Shaping a minibinder for ribosome-binding factor A

How does a small protein grip a surface where greasy and charged groups lie side by side? This site on ribosome-binding factor A from Chloroflexota spans helix, loop and strand. A partner has to cover nonpolar side chains while compensating any polar group that it takes away from water.

Target sequence: MRRMESINGVLQKEVSDVLLFDLNDPRLAKLITVTRVQTSNDLKYAKIYVSILDDSSAKDTVEEIMAVLNGASGFISKKIKGKIKFKTVPHLAFSLDNSINDGMKILDILEQVSYPISGEK

Starting binder, a helical protein of 66 residues: SEEELEDARLLLRYIAEKGARKFRRGEISRARAERVVRHLRNMGRIDGVRETGREMARELERVLAQ

The predicted pose of the binder on its target:
Amino acid sequence: MRRMESINGVLQKEVSDVLLFDLNDPRLAKLITVTRVQTSNDLKYAKIYVSILDDSSAKDTVEEIMAVLNGASGFISKKIKGKIKFKTVPHLAFSLDNSINDGMKILDILEQVSYPISGEK
Amino acid sequence: SEEELEDARLLLRYIAEKGARKFRRGEISRARAERVVRHLRNMGRIDGVRETGREMARELERVLAQ
């Protein structure tokens, strides 16, 4: 069984697609990455873990982005409802992924933004 | 598991190919396509998929340079 056809994999794909290509809210213009999905065993609820790469380090900005994501959960569910094979879409709740050290996230953001394509490959 | 890593690599390829297709068709701006590039690099920080994420980001960057 391919992992991409599991509910966690499908949700990661379809939520990522909506966030990357279908949302135009300027508060969500920052880089938001779906890092993993955890769906309840009864398929009624799914926790969508995200990382915010282009964070200005302002705590209030991160909290605003998370509030906008959670406020948009119904809209996101509607956008993916016709794209998945499951009869229902779990209720989506967004949580910040704390598995990466905040200091390392900041350094990674600076490296990615300022890192020129120099032919290091 | 190796199966999970392969699924993650397929996701990265799907995103990169869709970004390239939409950019070529004029359906997304250069700024949005560049954000997709950064997304692919960020996903590549996940253990086991870093090389794929960087490769997919470079492929999309080549499309943006055309």
């Amino acid at each position: 069984m391919r992992r991409m056809e599991s509910i966690n994999g499908v949700l990661q794909k379809e939520v990522s697609d909506v966030l990357l290509f279908d949302l135009n809210d300027p508060r969500l213009a920052k880089l938001i990455t779906v890092t993993r999905v955890q769906t309840s065993n009864d398929l009624k609820y799914a926790k969508i873990y995200v990382s915010i790469l282009d964070d200005s380090s302002a705590k209030d900005t991160v909290e605003e982005i998370m509030a906008v994501l959670n406020g948009a959960s119904g809209f996101i569910s509607k956008k993916i409802k016709g794209k998945i094979k499951f009869k229902t879409v779990p209720h989506l709740a967004f949580s910040l992924d704390n598995s990466i050290n905040d200091g390392m996230k900041i350094l990674d953001i600076l490296e990615q933004v300022s890192y020129p394509i120099s032919g290091e490959k | 598991s190796e199966e999970e890593l392969e699924d993650a690599r397929l996701l990265l390829r799907y995103i990169a190919e869709k970004g390239a297709r939409k950019f070529r068709r004029g359906e997304i701006s250069r700024a949005r396509a560049e954000r997709v590039v950064r997304h692919l690099r960020n996903m590549g920080r996940i253990d086991g998929v870093r090389e794929t994420g960087r490769e997919m980001a470079r492929e999309l960057e080549r499309v943006l340079a055309q």

All structures and shifts in binding described here are computed predictions, not experimental observations. Each design is made from, and compared with, the best so far, called the reference. Residues belong to the binder unless marked as the target's.

What does E4P+G19L do to helix 1? Glu4 only brushes target Arg3, and Gly19 grazes target Phe21.

Prediction: The modelled interface deteriorates sharply, and no reliable binding arrangement emerges. Proline may disturb the helix, or leucine may crowd a space that suits glycine.

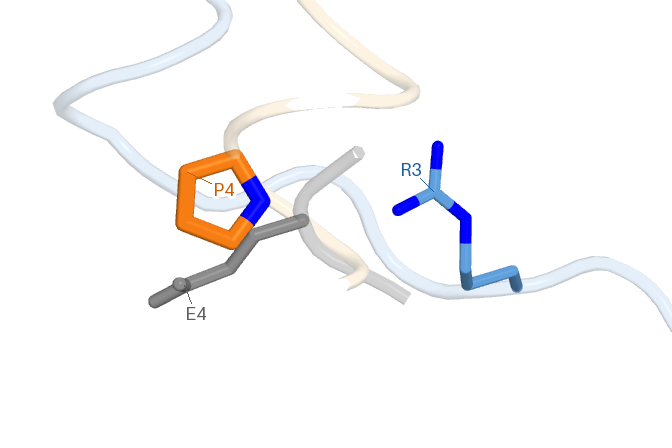
E4P beside target Arg3, with the old side chain gray, the new one orange and target residues blue. Dashes in these pictures mark polar contacts in a single prediction; some don't hold up in repeat predictions, and the text doesn't count them.

How do two aromatic rings fare in E3W+E4Y? Both glutamates lightly touch target Arg3, and Glu3 also reaches target Arg2.

Prediction: Computed binding is weaker, with the binder's placement uncertain. Removing negative charge near the target's arginines may be the cost.

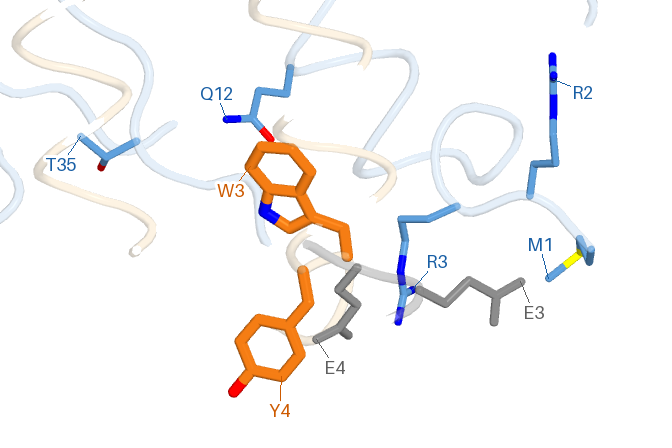
E3W+E4Y overlaid on the reference pose, near target Arg2 and Arg3.

What follows from R38Y? Arg38, in helix 2, makes only glancing contact with target Leu31.

Prediction: The change is expected to be strongly deleterious. No dependable complex is found, and so faint an original contact does not explain why.

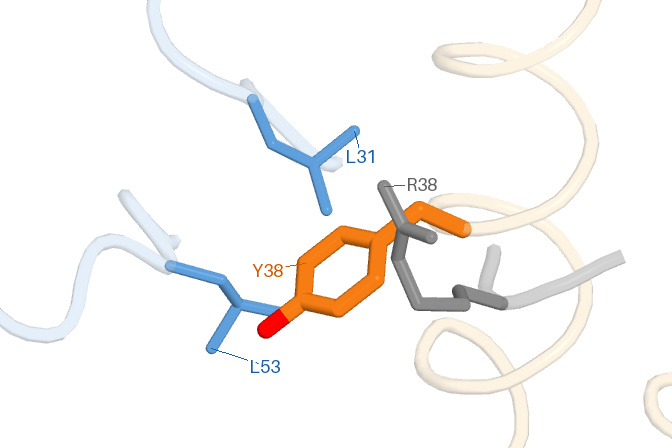
R38Y with target Leu31 and Leu53.

What happens with I15K+K18E? In helix 1, Ile15 rests on target Leu20, while Lys18 lies against target Phe21 and forms a salt bridge with target Asp17.

Prediction: The pair destabilizes the modelled complex, leaving its geometry unresolved. Plausibly, lysine suits the leucine poorly and glutamate repels the aspartate.

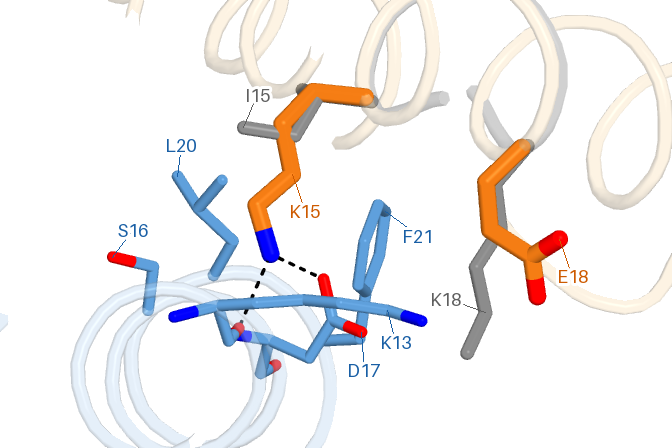
I15K+K18E with target Asp17, Leu20 and Phe21.

Does the charge reversal R58E matter? Arg58, in helix 3, has no lasting target contact.

Prediction: The change is neutral in the model and is not kept. Glutamate finds no steady partner either, probably because this position lies outside the interface.

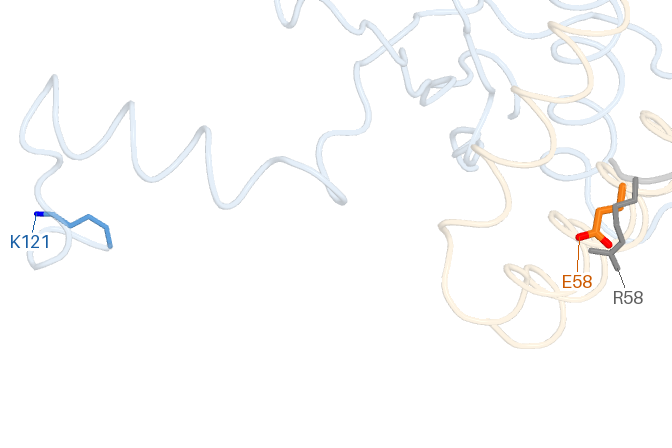
R58E with target Lys121.

What about D7E+R32L? Asp7 in helix 1 touches target Arg3. Arg32 in helix 2 hydrogen-bonds to target Asn24 and the backbone of target Leu20 and Leu23.

Prediction: Expected binding is much weaker, with no trustworthy placement. Leucine's side chain cannot make those hydrogen bonds, a likely cause, though D7E may contribute.

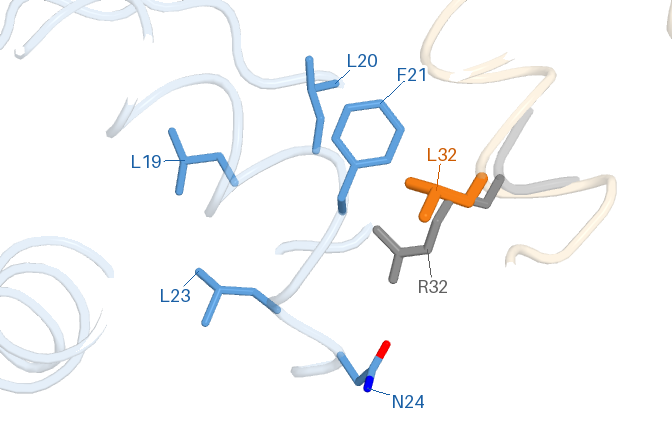
R32L overlaid on the reference pose, near target Leu20, Leu23 and Asn24.

What does one extra carbon do in V36I? Val36, in helix 2, sits against target Phe21.

Prediction: Computed binding is about the same, and the reference stands. Ile36 still meets that ring, but the binder shifts: Tyr14 gains packing against target Asp17, while Asn42 loses its hydrogen bond to target Thr33. These effects may cancel.

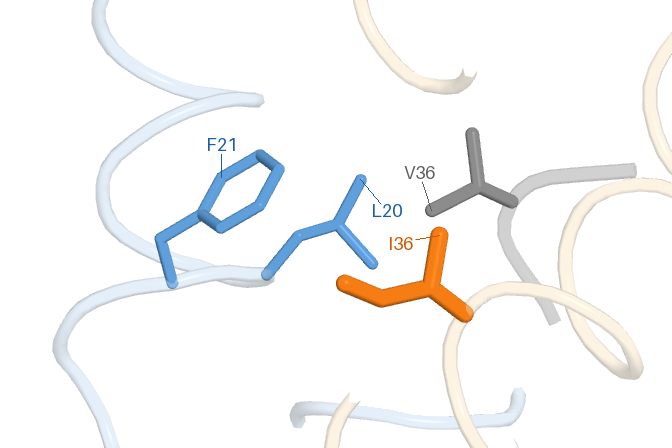
V36I with target Leu20 and Phe21.

How does N42D fare? Asn42, in helix 2, hydrogen-bonds to target Thr33 and touches target Leu53.

Prediction: The modelled interface deteriorates, and the binder's position becomes unclear. Aspartate may pay a price for bringing charge beside a leucine.

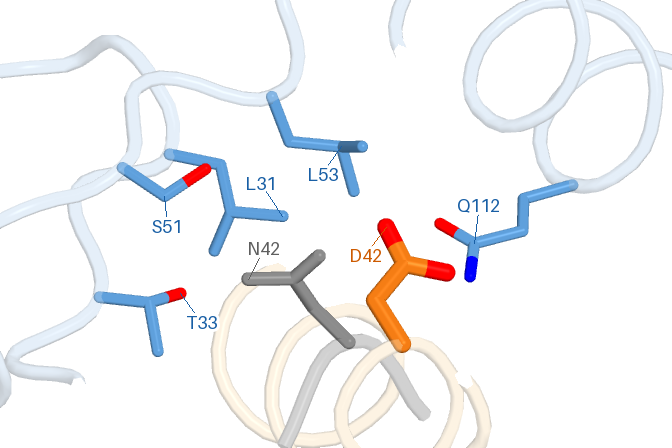
N42D overlaid on the reference pose, near target Thr33 and Leu53.

What does a larger ring do in H39W? His39, in helix 2, contacts target Leu20 and Thr33, hydrogen-bonding to the latter.

Prediction: The modelled interface improves, and this design becomes the reference. Trp39 lies against target Leu20 and Leu31 and hydrogen-bonds to target Thr33 and the backbone of target Ile32. Ile15 also reaches target Phe21. In this setting, a broad ring with a hydrogen-bond donor seems to suit the mixed surface.

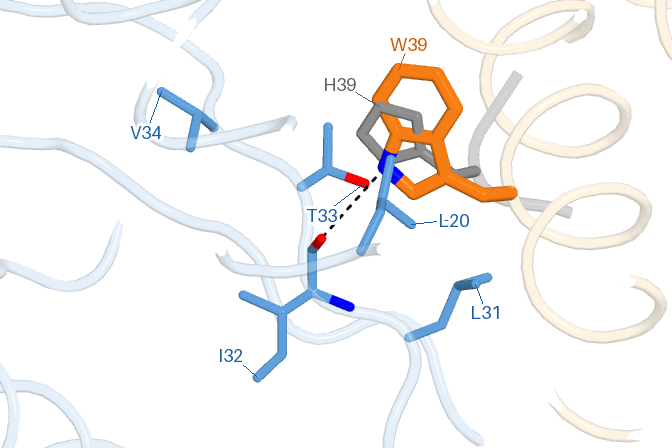
H39W with target Leu20, Leu31, Ile32 and Thr33.

What comes of R25K+W39S? Arg25, in helix 1, has no steady target partner, whereas Trp39 makes the contacts just described.

Prediction: The pair is expected to destabilize the complex greatly, and no convincing arrangement remains. This reference probably relies on the ring's contacts, although W39S is not tested alone.

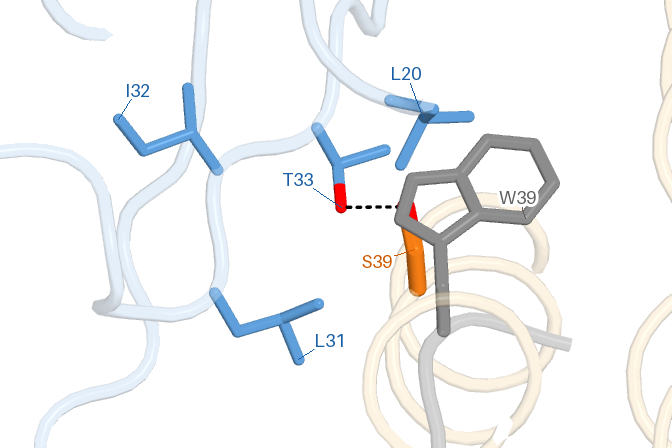
W39S with target Leu20, Leu31, Ile32 and Thr33.

What is the effect of R32A? Arg32 leans on target Phe21 and retains its hydrogen bonds to target Leu20, Leu23 and Asn24.

Prediction: Computed binding is far weaker, and the binder cannot be placed reliably. This single change suggests that arginine's reach and hydrogen bonds anchor helix 2.

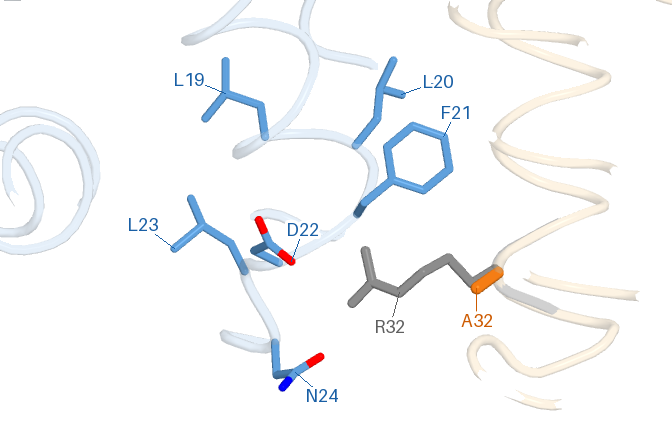
R32A overlaid on the reference pose, near target Leu20, Phe21, Leu23 and Asn24.

What does R25K+D47F do? Neither Arg25 nor Asp47, in helix 2, touches the target consistently.

Prediction: The pair greatly stabilizes the modelled complex, and both changes enter the reference. Phe47 settles against target Thr35, while Lys25 has no steady contact. Arg35 gains a hydrogen bond to the backbone of target Ala29, and Met43 leaves target Thr33. Covering more strand surface with a ring is a plausible reason, but D47F is not isolated.

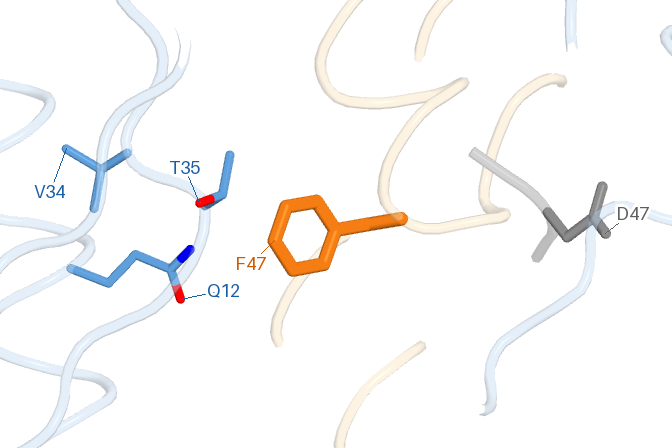
D47F near target Val34 and Thr35, with the earlier binder overlaid on the new pose.

How does R45L+R50H compare? Arg45, in helix 2, contacts target Met104 and forms salt bridges with target Asp108 and Glu111. Arg50, in helix 3, grazes that glutamate.

Prediction: The pair is neutral in the model and is not kept. Leu45 merely brushes target Leu107 and Glu111, and His50 has no lasting contact. The salt bridges may be worth little, as is common when water competes.

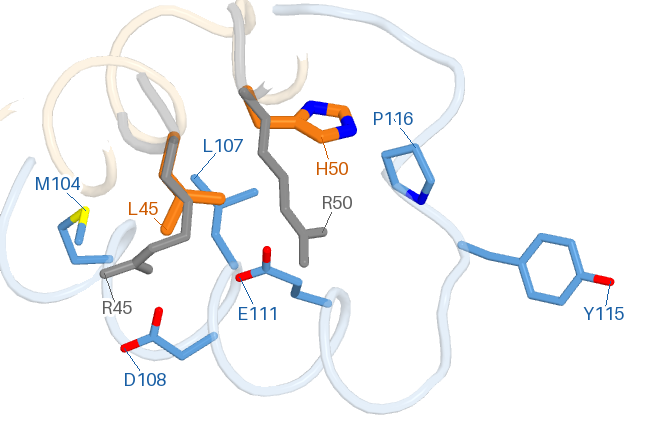
R45L+R50H with target Met104, Leu107, Asp108 and Glu111.

What results from I15T+N42H? Ile15 contacts target Leu20 and Phe21, and Asn42 now touches target Leu31 and Leu53.

Prediction: Expected binding is weaker. Thr15 retains only target Phe21, His42 and Met43 meet target Thr33, and Tyr14 loses packing against target Asp17. Poorer coverage of the leucines, through either change, may be responsible.

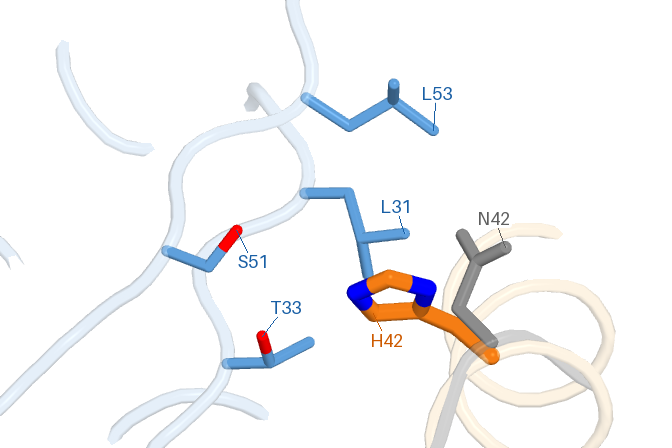
N42H with target Leu31, Thr33 and Leu53.

What do smaller side chains do in V37A+W39S? Val37, in helix 2, has no steady target contact, while Trp39 rests on target Leu20, Leu31 and Thr33.

Prediction: The pair is beneficial in the model and is carried forward. Ser39 only skims target Leu20 and Leu31, and Asn42 leaves the latter, but Met43 and Phe47 gain contact with target Thr33. With Phe47 present, removing tryptophan may let neighbors close in, unlike in the earlier Ser39 design. Ala37 could also help by adjusting the binder's own packing.

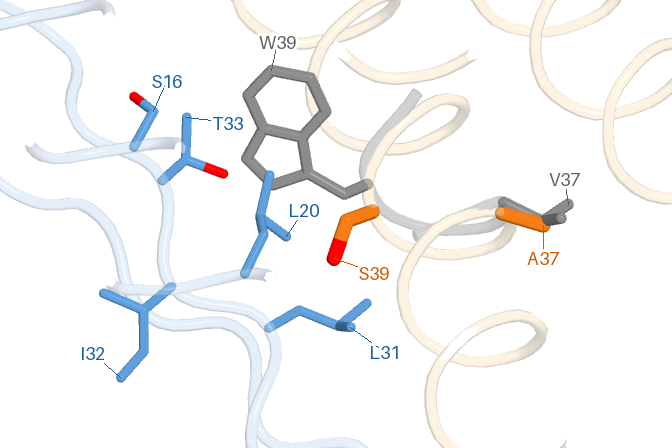
V37A+W39S with target Leu20, Leu31 and Thr33.

What about adding bulk with G19L+S39L? Gly19 is in faint contact with target Phe21, as is Ser39 with target Leu20 and Leu31.

Prediction: The modelled interface deteriorates severely, leaving no clear binding geometry. Position 39 has accommodated tryptophan, and both designs containing G19L fare badly, so crowding at position 19 is the suspected, unproven cause.

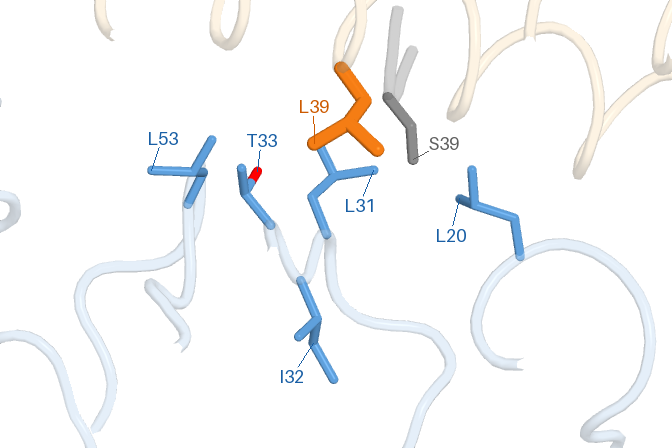
S39L with target Leu20, Leu31 and Thr33.

How does R32Y fare? Arg32 still touches target Phe21 and hydrogen-bonds to target Leu20, Leu23 and Asn24.

Prediction: Computed binding is much weaker. Tyr32 keeps only the bond to target Leu20's backbone, and Ile28 and Val36 lose target Phe21. A hydroxyl apparently cannot replace arginine's spread of donors.

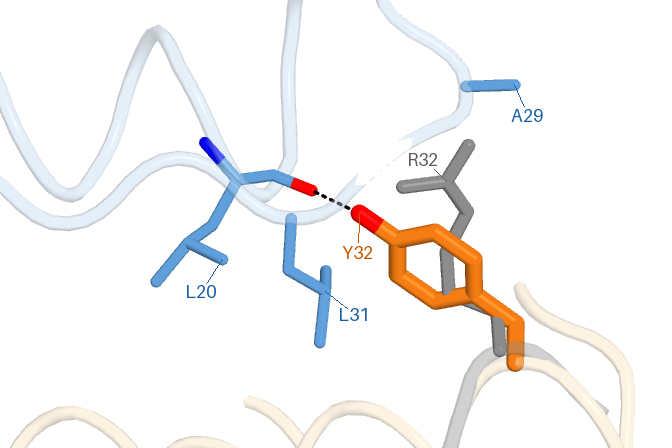
R32Y near target Leu20, Ala29 and Leu31, with the earlier binder overlaid on the new pose.

What does R35T+M43H do in helix 2? Arg35 lies along target Ala29 and Leu31, and Met43 against target Thr33.

Prediction: The pair is expected to be deleterious. Thr35 hardly reaches those partners, and Ile15 and Arg32 lose target Phe21, although His43 still touches target Thr33 and Asn42 hydrogen-bonds to it. Threonine may be too short, but the two changes cannot be separated.

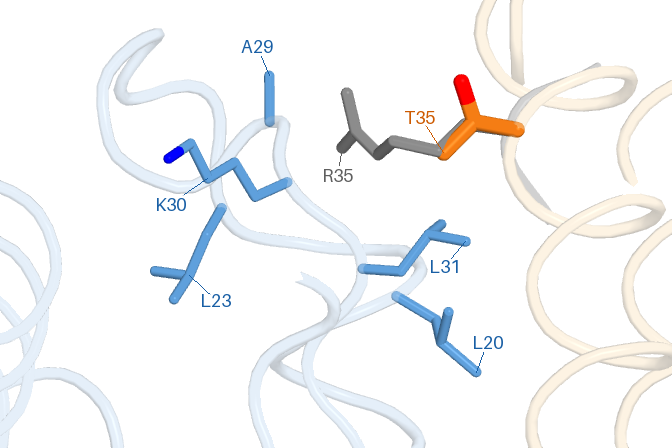
R35T with target Ala29 and Leu31.

What happens with K18Y? Lys18 contacts target Phe21 and pairs with target Asp17, while lying near the like charge of target Lys83.

Prediction: The change strongly destabilizes the modelled complex, and no credible placement is found. Losing the salt bridge probably outweighs any relief of repulsion, consistent with the design containing K18E.

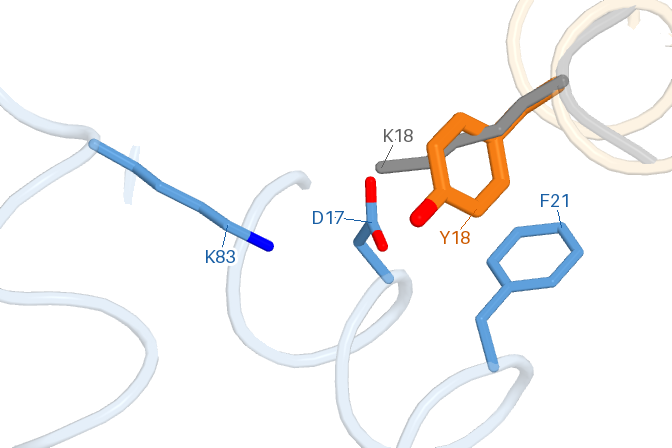
K18Y overlaid on the reference pose, near target Asp17, Phe21 and Lys83.

The best design overall carries R25K+V37A+H39S+D47F relative to the start. Its predicted binding is far stronger, and its interface is modelled with confidence.

Final sequence: SEEELEDARLLLRYIAEKGARKFRKGEISRARAERVARSLRNMGRIFGVRETGREMARELERVLAQ

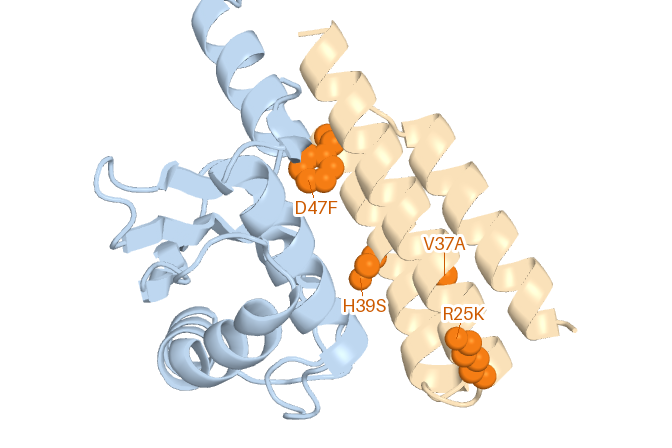
The final complex, with the target pale blue, the binder pale orange and side chains that differ from the start as orange spheres.

The predictions favor a binder that surrounds target Leu20 and Phe21 with nonpolar side chains, here Ile15, Ile28 and Val36, and secures the edges with polar ones. Arginine at 32 has the best support, bonding to the target's backbone and Asn24, followed by lysine at 18 opposite target Asp17. Arg38 is also worth keeping, though the reason is less clear.

Along the target's strand, the predictions favor Met43 and Phe47 over target Thr33 and Thr35, with a long side chain at 35 and asparagine at 42, although much of this evidence comes from paired changes. Position 39 depends on its neighbors: tryptophan is favored in the starting design, and serine alongside Ala37 and Phe47. The predictions argue against replacing Arg32 or Lys18 and against aspartate at 42. More tentatively, they disfavor polar residues at 15, bulk at 19 and removal of the glutamates at 3 and 4.